# Substitutions in a nanobody designed against a glycosyltransferase

The target was a glycosyltransferase family 2 protein from Coriobacteriia: MTVDIEKSLVSIVMPLYNAEPFLAETINSIIAQTYKNWELIIVDDCSTDSSLTTARRHAKRDSRIRVYSNAHNMGAAKSRNAGLKCVKGDYLAFMDADDVWVPEKLEHQLAYMKSFGLGMCFTSYETIESDGSHRNYVHVPKSITYDGFLKNTITCSHTIAFDLSMVSIKMLVCPDYGNDFDFPEDMVVWLQVLKNGIAAGGLDEVLAKNRKHRGSRSSNKLHAVARTWNAYRKIERINPFYATYCLFWQLTHAVLKRI

The starting binder was a nanobody of 123 residues: EVKLVESGGGLVQPGGSLRLSCAASGGIFDILAMGWYRQTPGKQRDLVADITGGGSTDYGDSVKGRFTISRDNTKNTVYLQMNSLKPEDTAVYYCAREEAVIVGDVIEERRYWGQGTQVTVSS

Predicted complex (target, then binder):
Amino acid sequence: MTVDIEKSLVSIVMPLYNAEPFLAETINSIIAQTYKNWELIIVDDCSTDSSLTTARRHAKRDSRIRVYSNAHNMGAAKSRNAGLKCVKGDYLAFMDADDVWVPEKLEHQLAYMKSFGLGMCFTSYETIESDGSHRNYVHVPKSITYDGFLKNTITCSHTIAFDLSMVSIKMLVCPDYGNDFDFPEDMVVWLQVLKNGIAAGGLDEVLAKNRKHRGSRSSNKLHAVARTWNAYRKIERINPFYATYCLFWQLTHAVLKRI
Amino acid sequence: EVKLVESGGGLVQPGGSLRLSCAASGGIFDILAMGWYRQTPGKQRDLVADITGGGSTDYGDSVKGRFTISRDNTKNTVYLQMNSLKPEDTAVYYCAREEAVIVGDVIEERRYWGQGTQVTVSS
Repeated sequence: MTVDIEKSLVSIVMPLYNAEPFLAETINSIIAQTYKNWELIIVDDCSTDSSLTTARRHAKRDSRIRVYSNAHNMGAAKSRNAGLKCVKGDYLAFMDADDVWVPEKLEHQLAYMKSFGLGMCFTSYETIESDGSHRNYVHVPKSITYDGFLKNTITCSHTIAFDLSMVSIKMLVCPDYGNDFDFPEDMVVWLQVLKNGIAAGGLDEVLAKNRKHRGSRSSNKLHAVARTWNAYRKIERINPFYATYCLFWQLTHAVLKRI
Repeated sequence: EVKLVESGGGLVQPGGSLRLSCAASGGIFDILAMGWYRQTPGKQRDLVADITGGGSTDYGDSVKGRFTISRDNTKNTVYLQMNSLKPEDTAVYYCAREEAVIVGDVIEERRYWGQGTQVTVSS
């Protein structure tokens, strides 16, 4: 069985801000991909450590890597939006500067997406501690829909890929609400895509590692609930009863993922 | 329009020396770096050496200790002093100039290339 998939270019958009301890490992995991036809678009968000220097060194040694810088600090979502303006590929993936892909990630994910006609695809992933030690696995469901995603976010933005023949760049732009309220930026973008009827699915293969940083667990939980409520009520305009139901299931699934 | 003119290439015996120069003209400032890359047939261009506007240098592993990059800011020229040349150093050497260009809300790092100069180290 041979799949002739090397013709498609994968654009990888990576916001960069003060990730020097992890950045080289992240970039090396991209260079090590068995799928070779990619471009890496790094958007530095005014880093103050040696992140930009490290990114430039890799770009000098691999012509698939391009470095851009924001004129001022804008945050990760707006840096991703800036990177979207530079995309030339047929597929799009997002990557965080402190996470890791396994070598087969792009090859297996693209083949899966082509086989099932998916415009949007997540994979399963491992979570790791900041020192790289194992923490747990998160397995994604095979079926992903707008309504299902409201009740169970499977998010890890470094596992996602899009087929740009089905998903326009405009659908991937994070909206700007002018600091009126806080919201989960990634979730809102994924919901934007899903509500346009894009075929979406999960590949239940552990293809990525998500690095966790210490010190934020309990305050993150309460803040995350408030942000998710804003997404339901202010952006998605879901009635309060259904939003409460969805939030209940989000919390239930969050507990189950730890088991 | 940026123009890069390389000179100083040629044929040399193993253990010999050459000095490459690259004069930049046209183009305009926010120079990030200037430097040298080399290419053998069928391969990508590899970094040999570069020097930033602030004077920091970087070298490819195979040339470190043998090659020295330097810059004349008054002439907008970079030099590559190549000592202890080996047959493996045979390649086309390209001058490169990196500039920062504002494109919307981002700064794009663009690289401009010269036409290349042949360096041949014969046995």

Every structure and effect on binding described here was computed rather than measured. Numbering is sequential along each chain and follows no antibody scheme.

The target site combined a positively charged helix, bearing Arg56, Arg57, Lys60 and Arg61, with a strand running through Val67, Tyr68 and Ser69. The binder met the helix with Asp50 and Asp58 of CDR2 and the framework residue Leu47. Its CDR3 loop lay along the strand and also reached target Arg56.

## Step 1: E108R

Changing binder Glu108 to arginine was predicted to impair binding, so the starting design remained the current lead. The glutamate had rested against target Tyr68, whereas the variant could not be placed reliably. Extra positive charge may have been unwelcome near such a basic site.

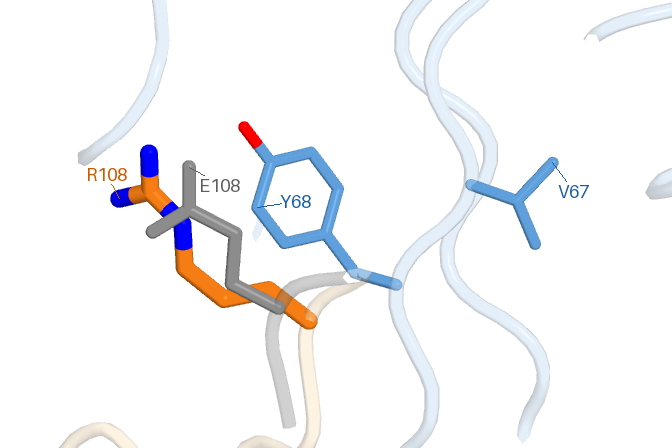
E108R beside target Val67 and Tyr68, with the old side chain in gray, the new one in orange and target residues in blue. Here and below, any dashes link polar atoms that lie close in one sampled model; the text goes by what most predictions agree on, which may be fewer bonds.

## Step 2: V106L

With leucine replacing Val106 in CDR3, predicted affinity was higher, and this variant became the current lead. Valine had only grazed target Tyr68, Ser69, Asn70 and Ala82. Leucine, one carbon longer, settled against Tyr68 and Ala82, probably burying nonpolar surface that valine could not cover.

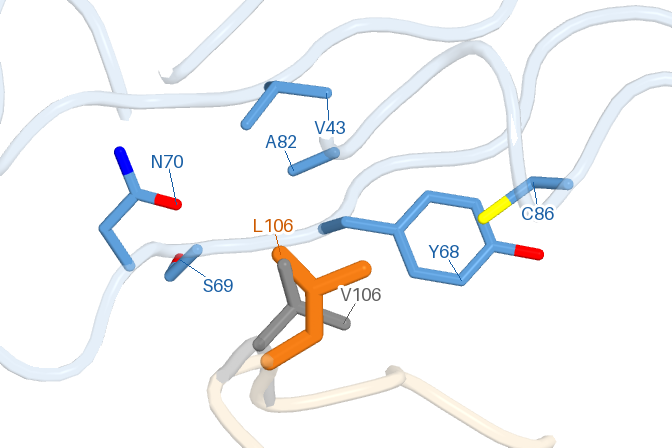
V106L among target Val43, Tyr68, Ser69, Asn70, Ala82 and Cys86.

## Step 3: I107W

Tryptophan in place of binder Ile107 was expected to give a much weaker binder. Isoleucine had lain against target Ser69, with a hydrogen bond joining their backbones. No dependable binding geometry emerged for the variant, perhaps because the bulky indole could not fit where the main chains ran so close.

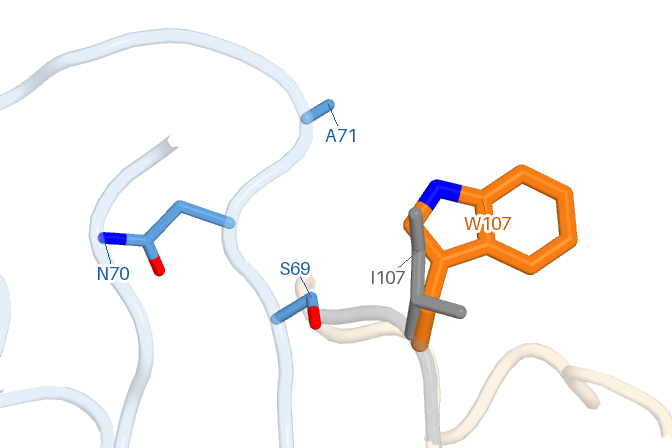
I107W with target Ser69, Asn70 and Ala71.

## Step 4: E109D

Shortening binder Glu109 to aspartate greatly improved predicted binding, and the substitution joined V106L in the current lead. Glutamate had leaned on target Arg56 and Val67 and formed a salt bridge to the arginine. Aspartate kept that bridge and the Val67 packing while adding a backbone hydrogen bond to Val67. Elsewhere, binder Gln44 gained a hydrogen bond to target Ser63. The shorter acid plausibly let CDR3 draw up to the strand without giving up its charge partner.

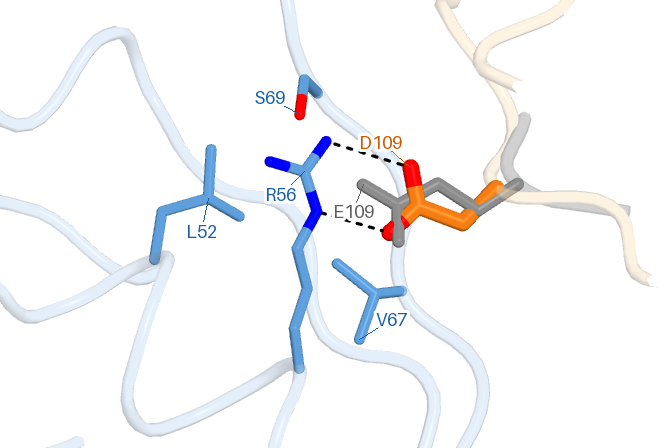
E109D with target Leu52, Arg56, Val67 and Ser69.

## Step 5: L106I and E108I

Placing isoleucine at both binder positions 106 and 108 was predicted to impair binding severely. Leu106 and Glu108 had each pressed against target Tyr68, and the leucine against Ala82 too. The variant's placement was uncertain. Branching close to the backbone may have spoiled the fit, but neither substitution could be blamed individually.

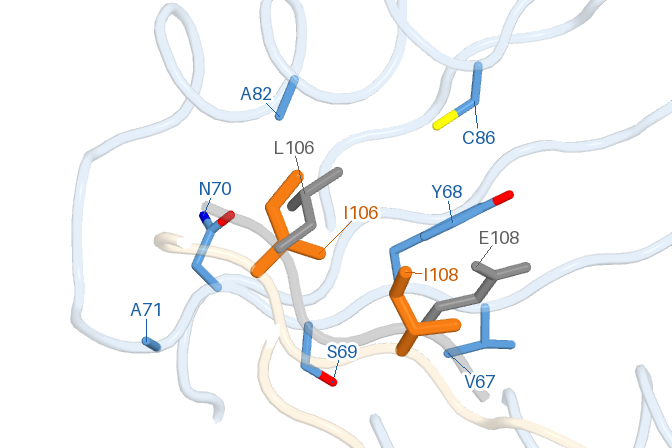
L106I and E108I with target residues including Tyr68, Ser69 and Ala82.

## Step 6: D50S and T52N

Predicted affinity was lower when CDR2 received serine at position 50 and asparagine at 52. Ser50 still lay against target Lys60 but lacked the aspartate's salt bridge, and Asn52 lost the threonine's faint contact with that lysine. Binder Asp58 also lost its bridge to target Arg57. New hydrogen bonds from binder Tyr37 and Arg111 to the target backbone apparently did not make up for the lost charge pairing.

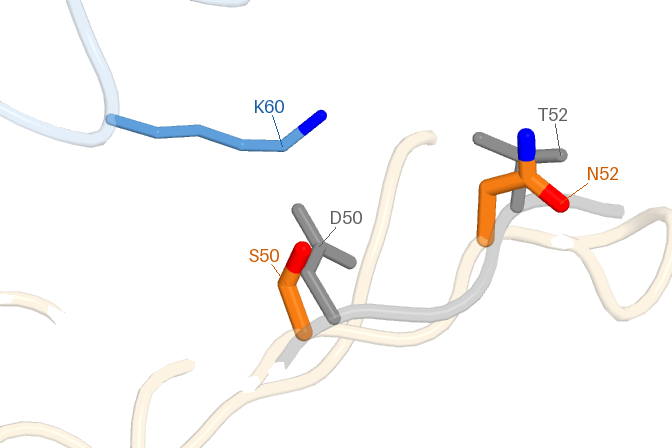
D50S and T52N near target Lys60.

## Step 7: R111H

Exchanging Arg111 of CDR3 for histidine sharply reduced predicted binding. Arginine had merely brushed target Ala59 and Lys60, and histidine still brushed Lys60, so direct contacts explained little. The cost may have been indirect: despite some new contacts elsewhere, binder Gln44 lost its hydrogen bond to target Ser63, Asp50 its packing against Lys60, and Asp58 its salt bridge to Arg61.

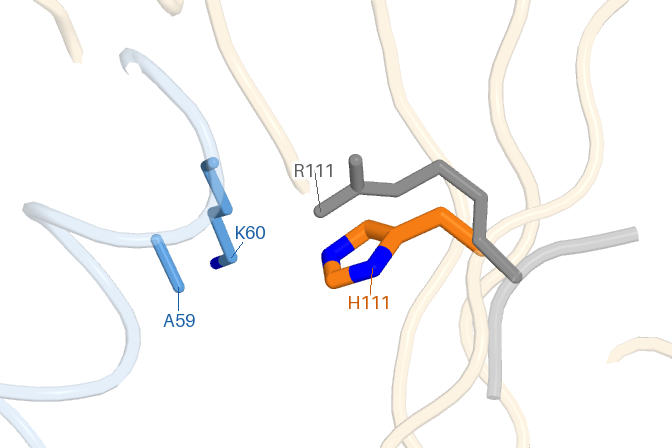
R111H beside target Ala59 and Lys60.

## Step 8: A33I and Y59F

The variant combining isoleucine at CDR1 position 33 with phenylalanine at CDR2 position 59 was expected to be a far weaker binder. Ala33 had lightly touched target Lys60, and Tyr59 had made a backbone hydrogen bond to target Arg61. Neither replacement held a lasting contact. Packing shifted too, with binder Leu32 losing its seat on target Arg56, and Ile107 its seat on Ser69. Either substitution, or both, could have been responsible.

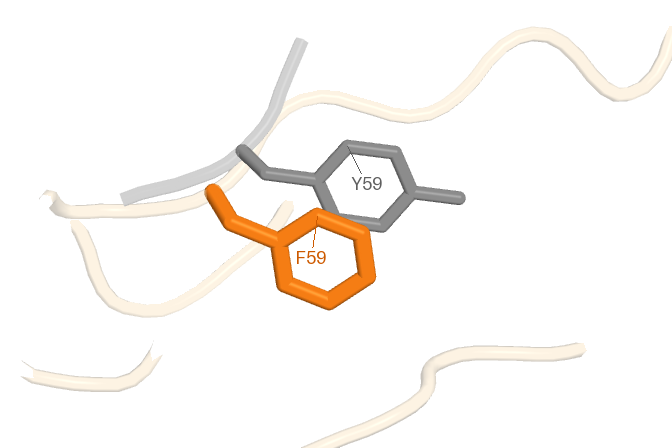
Y59F, with no target residue near enough to be drawn.

## Step 9: D58V

Valine at binder position 58 gave much lower predicted affinity. Asp58 had formed salt bridges with target Arg57 and Arg61, whereas valine only skimmed Arg61. A nonpolar side chain cannot balance these charges, which likely explained the loss. A new salt bridge from binder Glu98 to target Lys60 did not rescue the design.

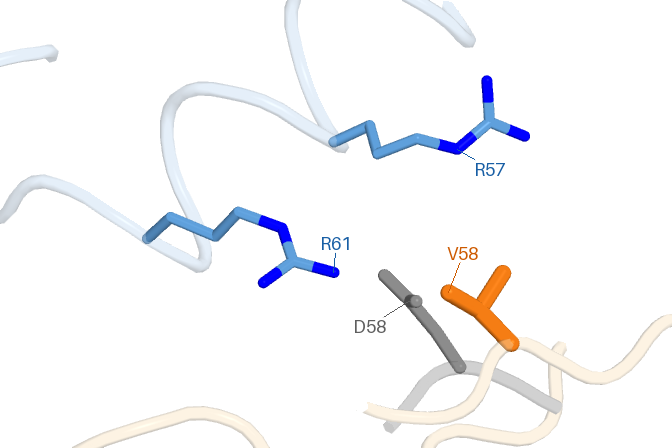
D58V with target Arg57 and Arg61.

## Step 10: A33S and I102L

Together, serine for binder Ala33 and leucine for Ile102 were predicted to improve binding, and both entered the current lead. The contacts did not reveal why. Ser33 touched target Lys60 only lightly, as alanine had, and position 102 made no persistent target contact before or after. The credit therefore belonged to the pair.

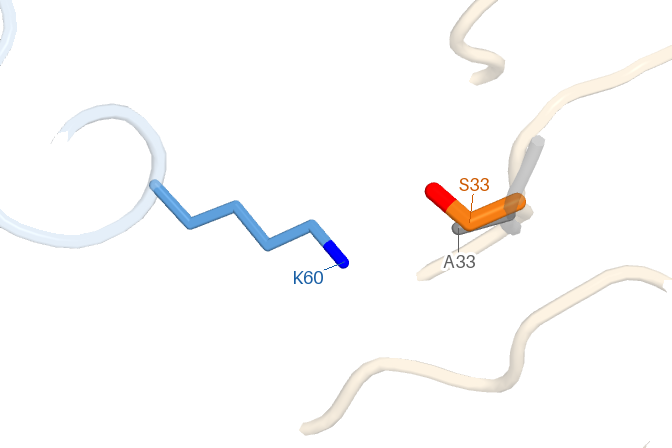
A33S near target Lys60.

## Step 11: D50S and D109I

Predicted binding was greatly reduced when binder Asp50 became serine and Asp109 became isoleucine. Serine offered target Lys60 a hydrogen bond in place of a salt bridge. Isoleucine lost both the bridge to target Arg56 and the backbone bond to Val67, which it now scarcely reached. Removing acids from a basic site was the likely cost, although each substitution's share was unresolved.

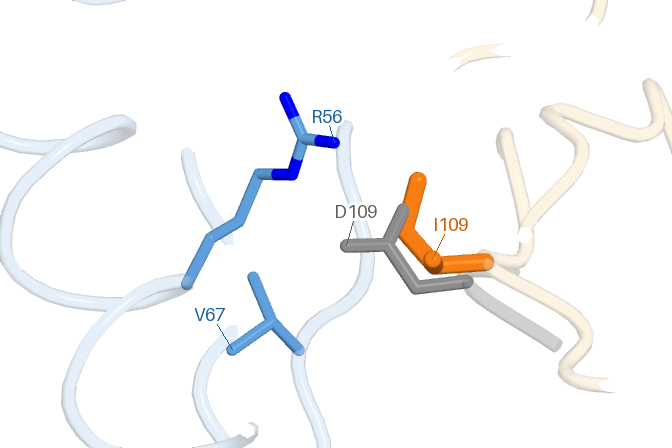
D109I with target Arg56 and Val67.

## Step 12: L106Y

Enlarging binder Leu106 to tyrosine lowered predicted affinity. The leucine's packing against target Tyr68 and Ala82 gave way to glancing contacts with Ser69 and Asn70, although binder Asp105 gained a backbone hydrogen bond to target Ala71. Alongside step 2, this suggested a spot with a preferred size and shape, where valine fell short and a rigid aromatic ring fitted poorly.

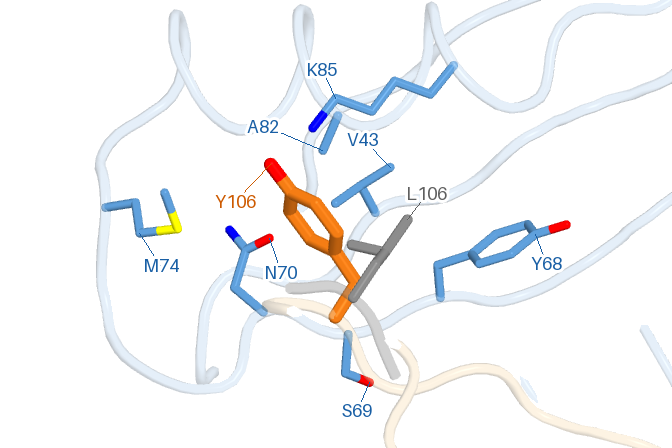
L106Y among target residues including Tyr68, Ser69, Asn70 and Ala82.

## Step 13: D50Y

A tyrosine replacing binder Asp50 was expected to make a weaker binder. It maintained packing against target Lys60 but could not form the salt bridge, and binder Asp58 again lost its bridge to target Arg57. Although Lys60 paired with binder Glu98 instead, the result suggested that an acid served better at position 50.

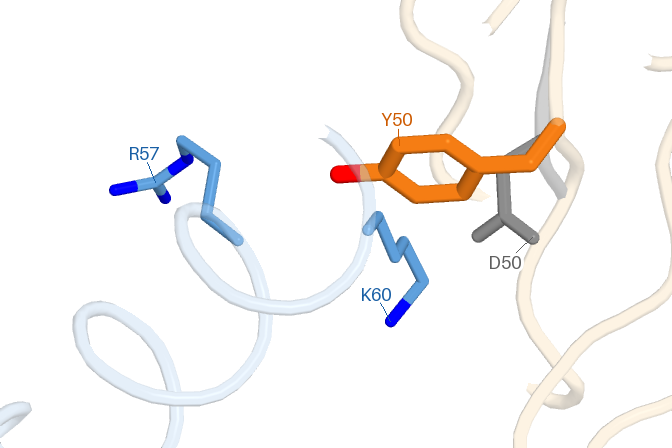
D50Y beside target Arg57 and Lys60.

## Step 14: Y59E and D109W

Glutamate at binder position 59 combined with tryptophan at 109 was predicted to impair binding heavily. Glu59 preserved the backbone hydrogen bond to target Arg61. Trp109 spread across target Leu52, Arg56, Val67 and Tyr68 and hydrogen-bonded to Ser69, but lost the aspartate's salt bridge and backbone pairing. Binder Asp58 also parted from target Arg57. Broader contact, even with new polar interactions elsewhere, seemed a poor trade for these specific bonds.

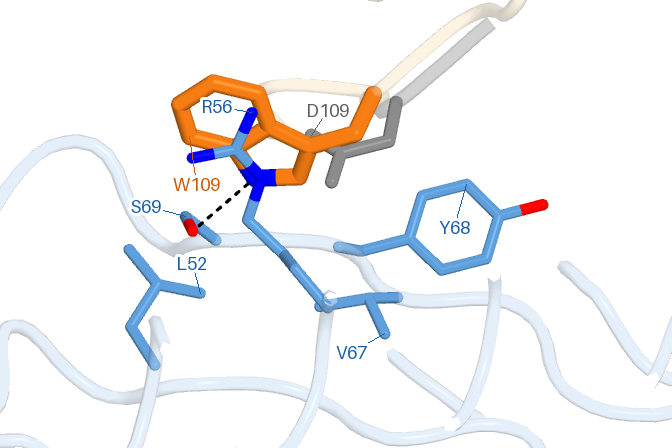
D109W with target Leu52, Arg56, Val67, Tyr68 and Ser69.

## Step 15: A100W

Predicted affinity was far lower with tryptophan in place of Ala100 in CDR3. Alanine had just reached target Arg56. Tryptophan lay firmly against it, while binder Leu32 lost its own packing there. Indole rings often pair well with arginine, but here the ring may have crowded out a more useful arrangement.

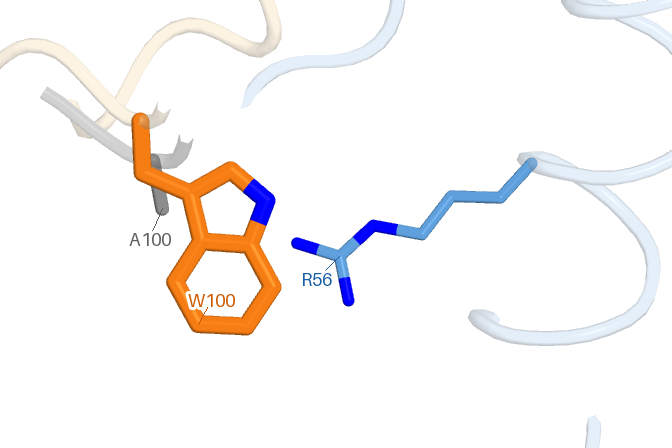
A100W next to target Arg56.

## Step 16: D58A and D109T

Converting binder Asp58 to alanine and Asp109 to threonine strongly reduced predicted binding. Ala58 had no stable contact with the target, and Thr109 kept only the backbone hydrogen bond to target Val67. Their salt bridges to target Arg56, Arg57 and Arg61 were gone and the nanobody shifted position, suggesting that the acids had helped to orient it.

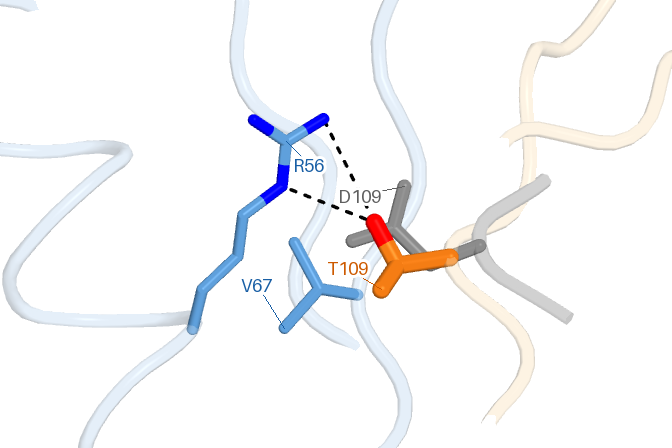
D109T with target Arg56 and Val67.

## Step 17: D58Y

With tyrosine replacing its Asp58, the nanobody was expected to be a much weaker binder. A hydrogen bond to target Arg61 took the place of the salt bridges to Arg57 and Arg61, and binder Leu47 and Tyr59 lost their own interactions with Arg61. As with valine, the missing negative charge was the simplest explanation.

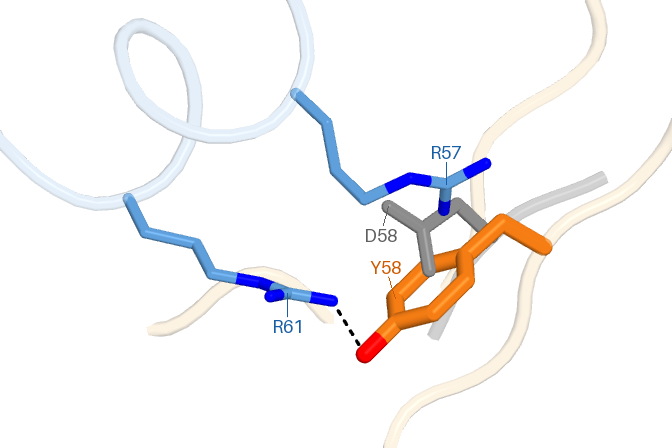
D58Y with target Arg57 and Arg61.

## The final design

The best design carried A33S, I102L, V106L and E109D. Its interface was modelled with confidence, and its predicted affinity was much higher than that of the start.

Final sequence: EVKLVESGGGLVQPGGSLRLSCAASGGIFDILSMGWYRQTPGKQRDLVADITGGGSTDYGDSVKGRFTISRDNTKNTVYLQMNSLKPEDTAVYYCAREEAVLVGDLIEDRRYWGQGTQVTVSS

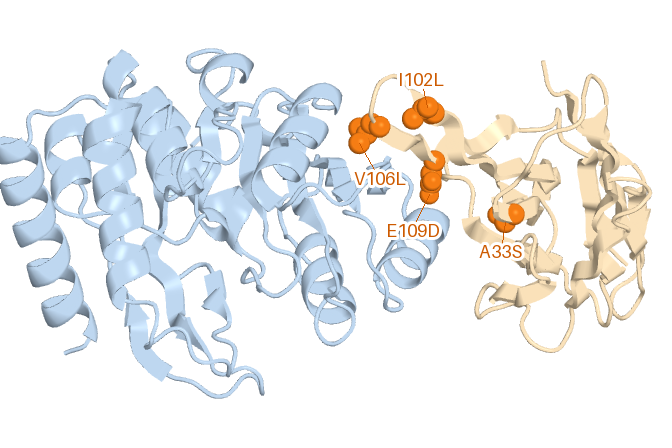
The final complex, with the target in pale blue, the binder in pale orange and the side chains that differ from the start as orange spheres.

## What this target wants from a binder

Opposite the basic helix, the predictions favored acids: binder Asp50 for target Lys60, Asp58 for Arg57 and Arg61, and Asp109 for Arg56. Length mattered along with charge, since aspartate at 109 far outperformed glutamate and paired its backbone with target Val67. Supporting contacts came from binder Leu32 on target Arg56, Glu98 on Lys60, Leu47 and Tyr59 on Arg61, and Gln44 on Ser63.

Along the strand, they favored close backbone pairing and medium-sized side chains. Binder Leu106 covered target Tyr68 and Ala82, Ile107 lay against Ser69 and Ala71, and Glu108 rested on Tyr68. Binder Ser33 and Leu102 were favored as a pair, for no evident structural reason.

The predictions argued against removing any of the interface acids, and against large aromatic residues at binder positions 100, 106, 107 and 109, even where these added contact. They also favored keeping arginine over histidine at binder position 111, where a light touch on the target did not mean that the residue was free to change.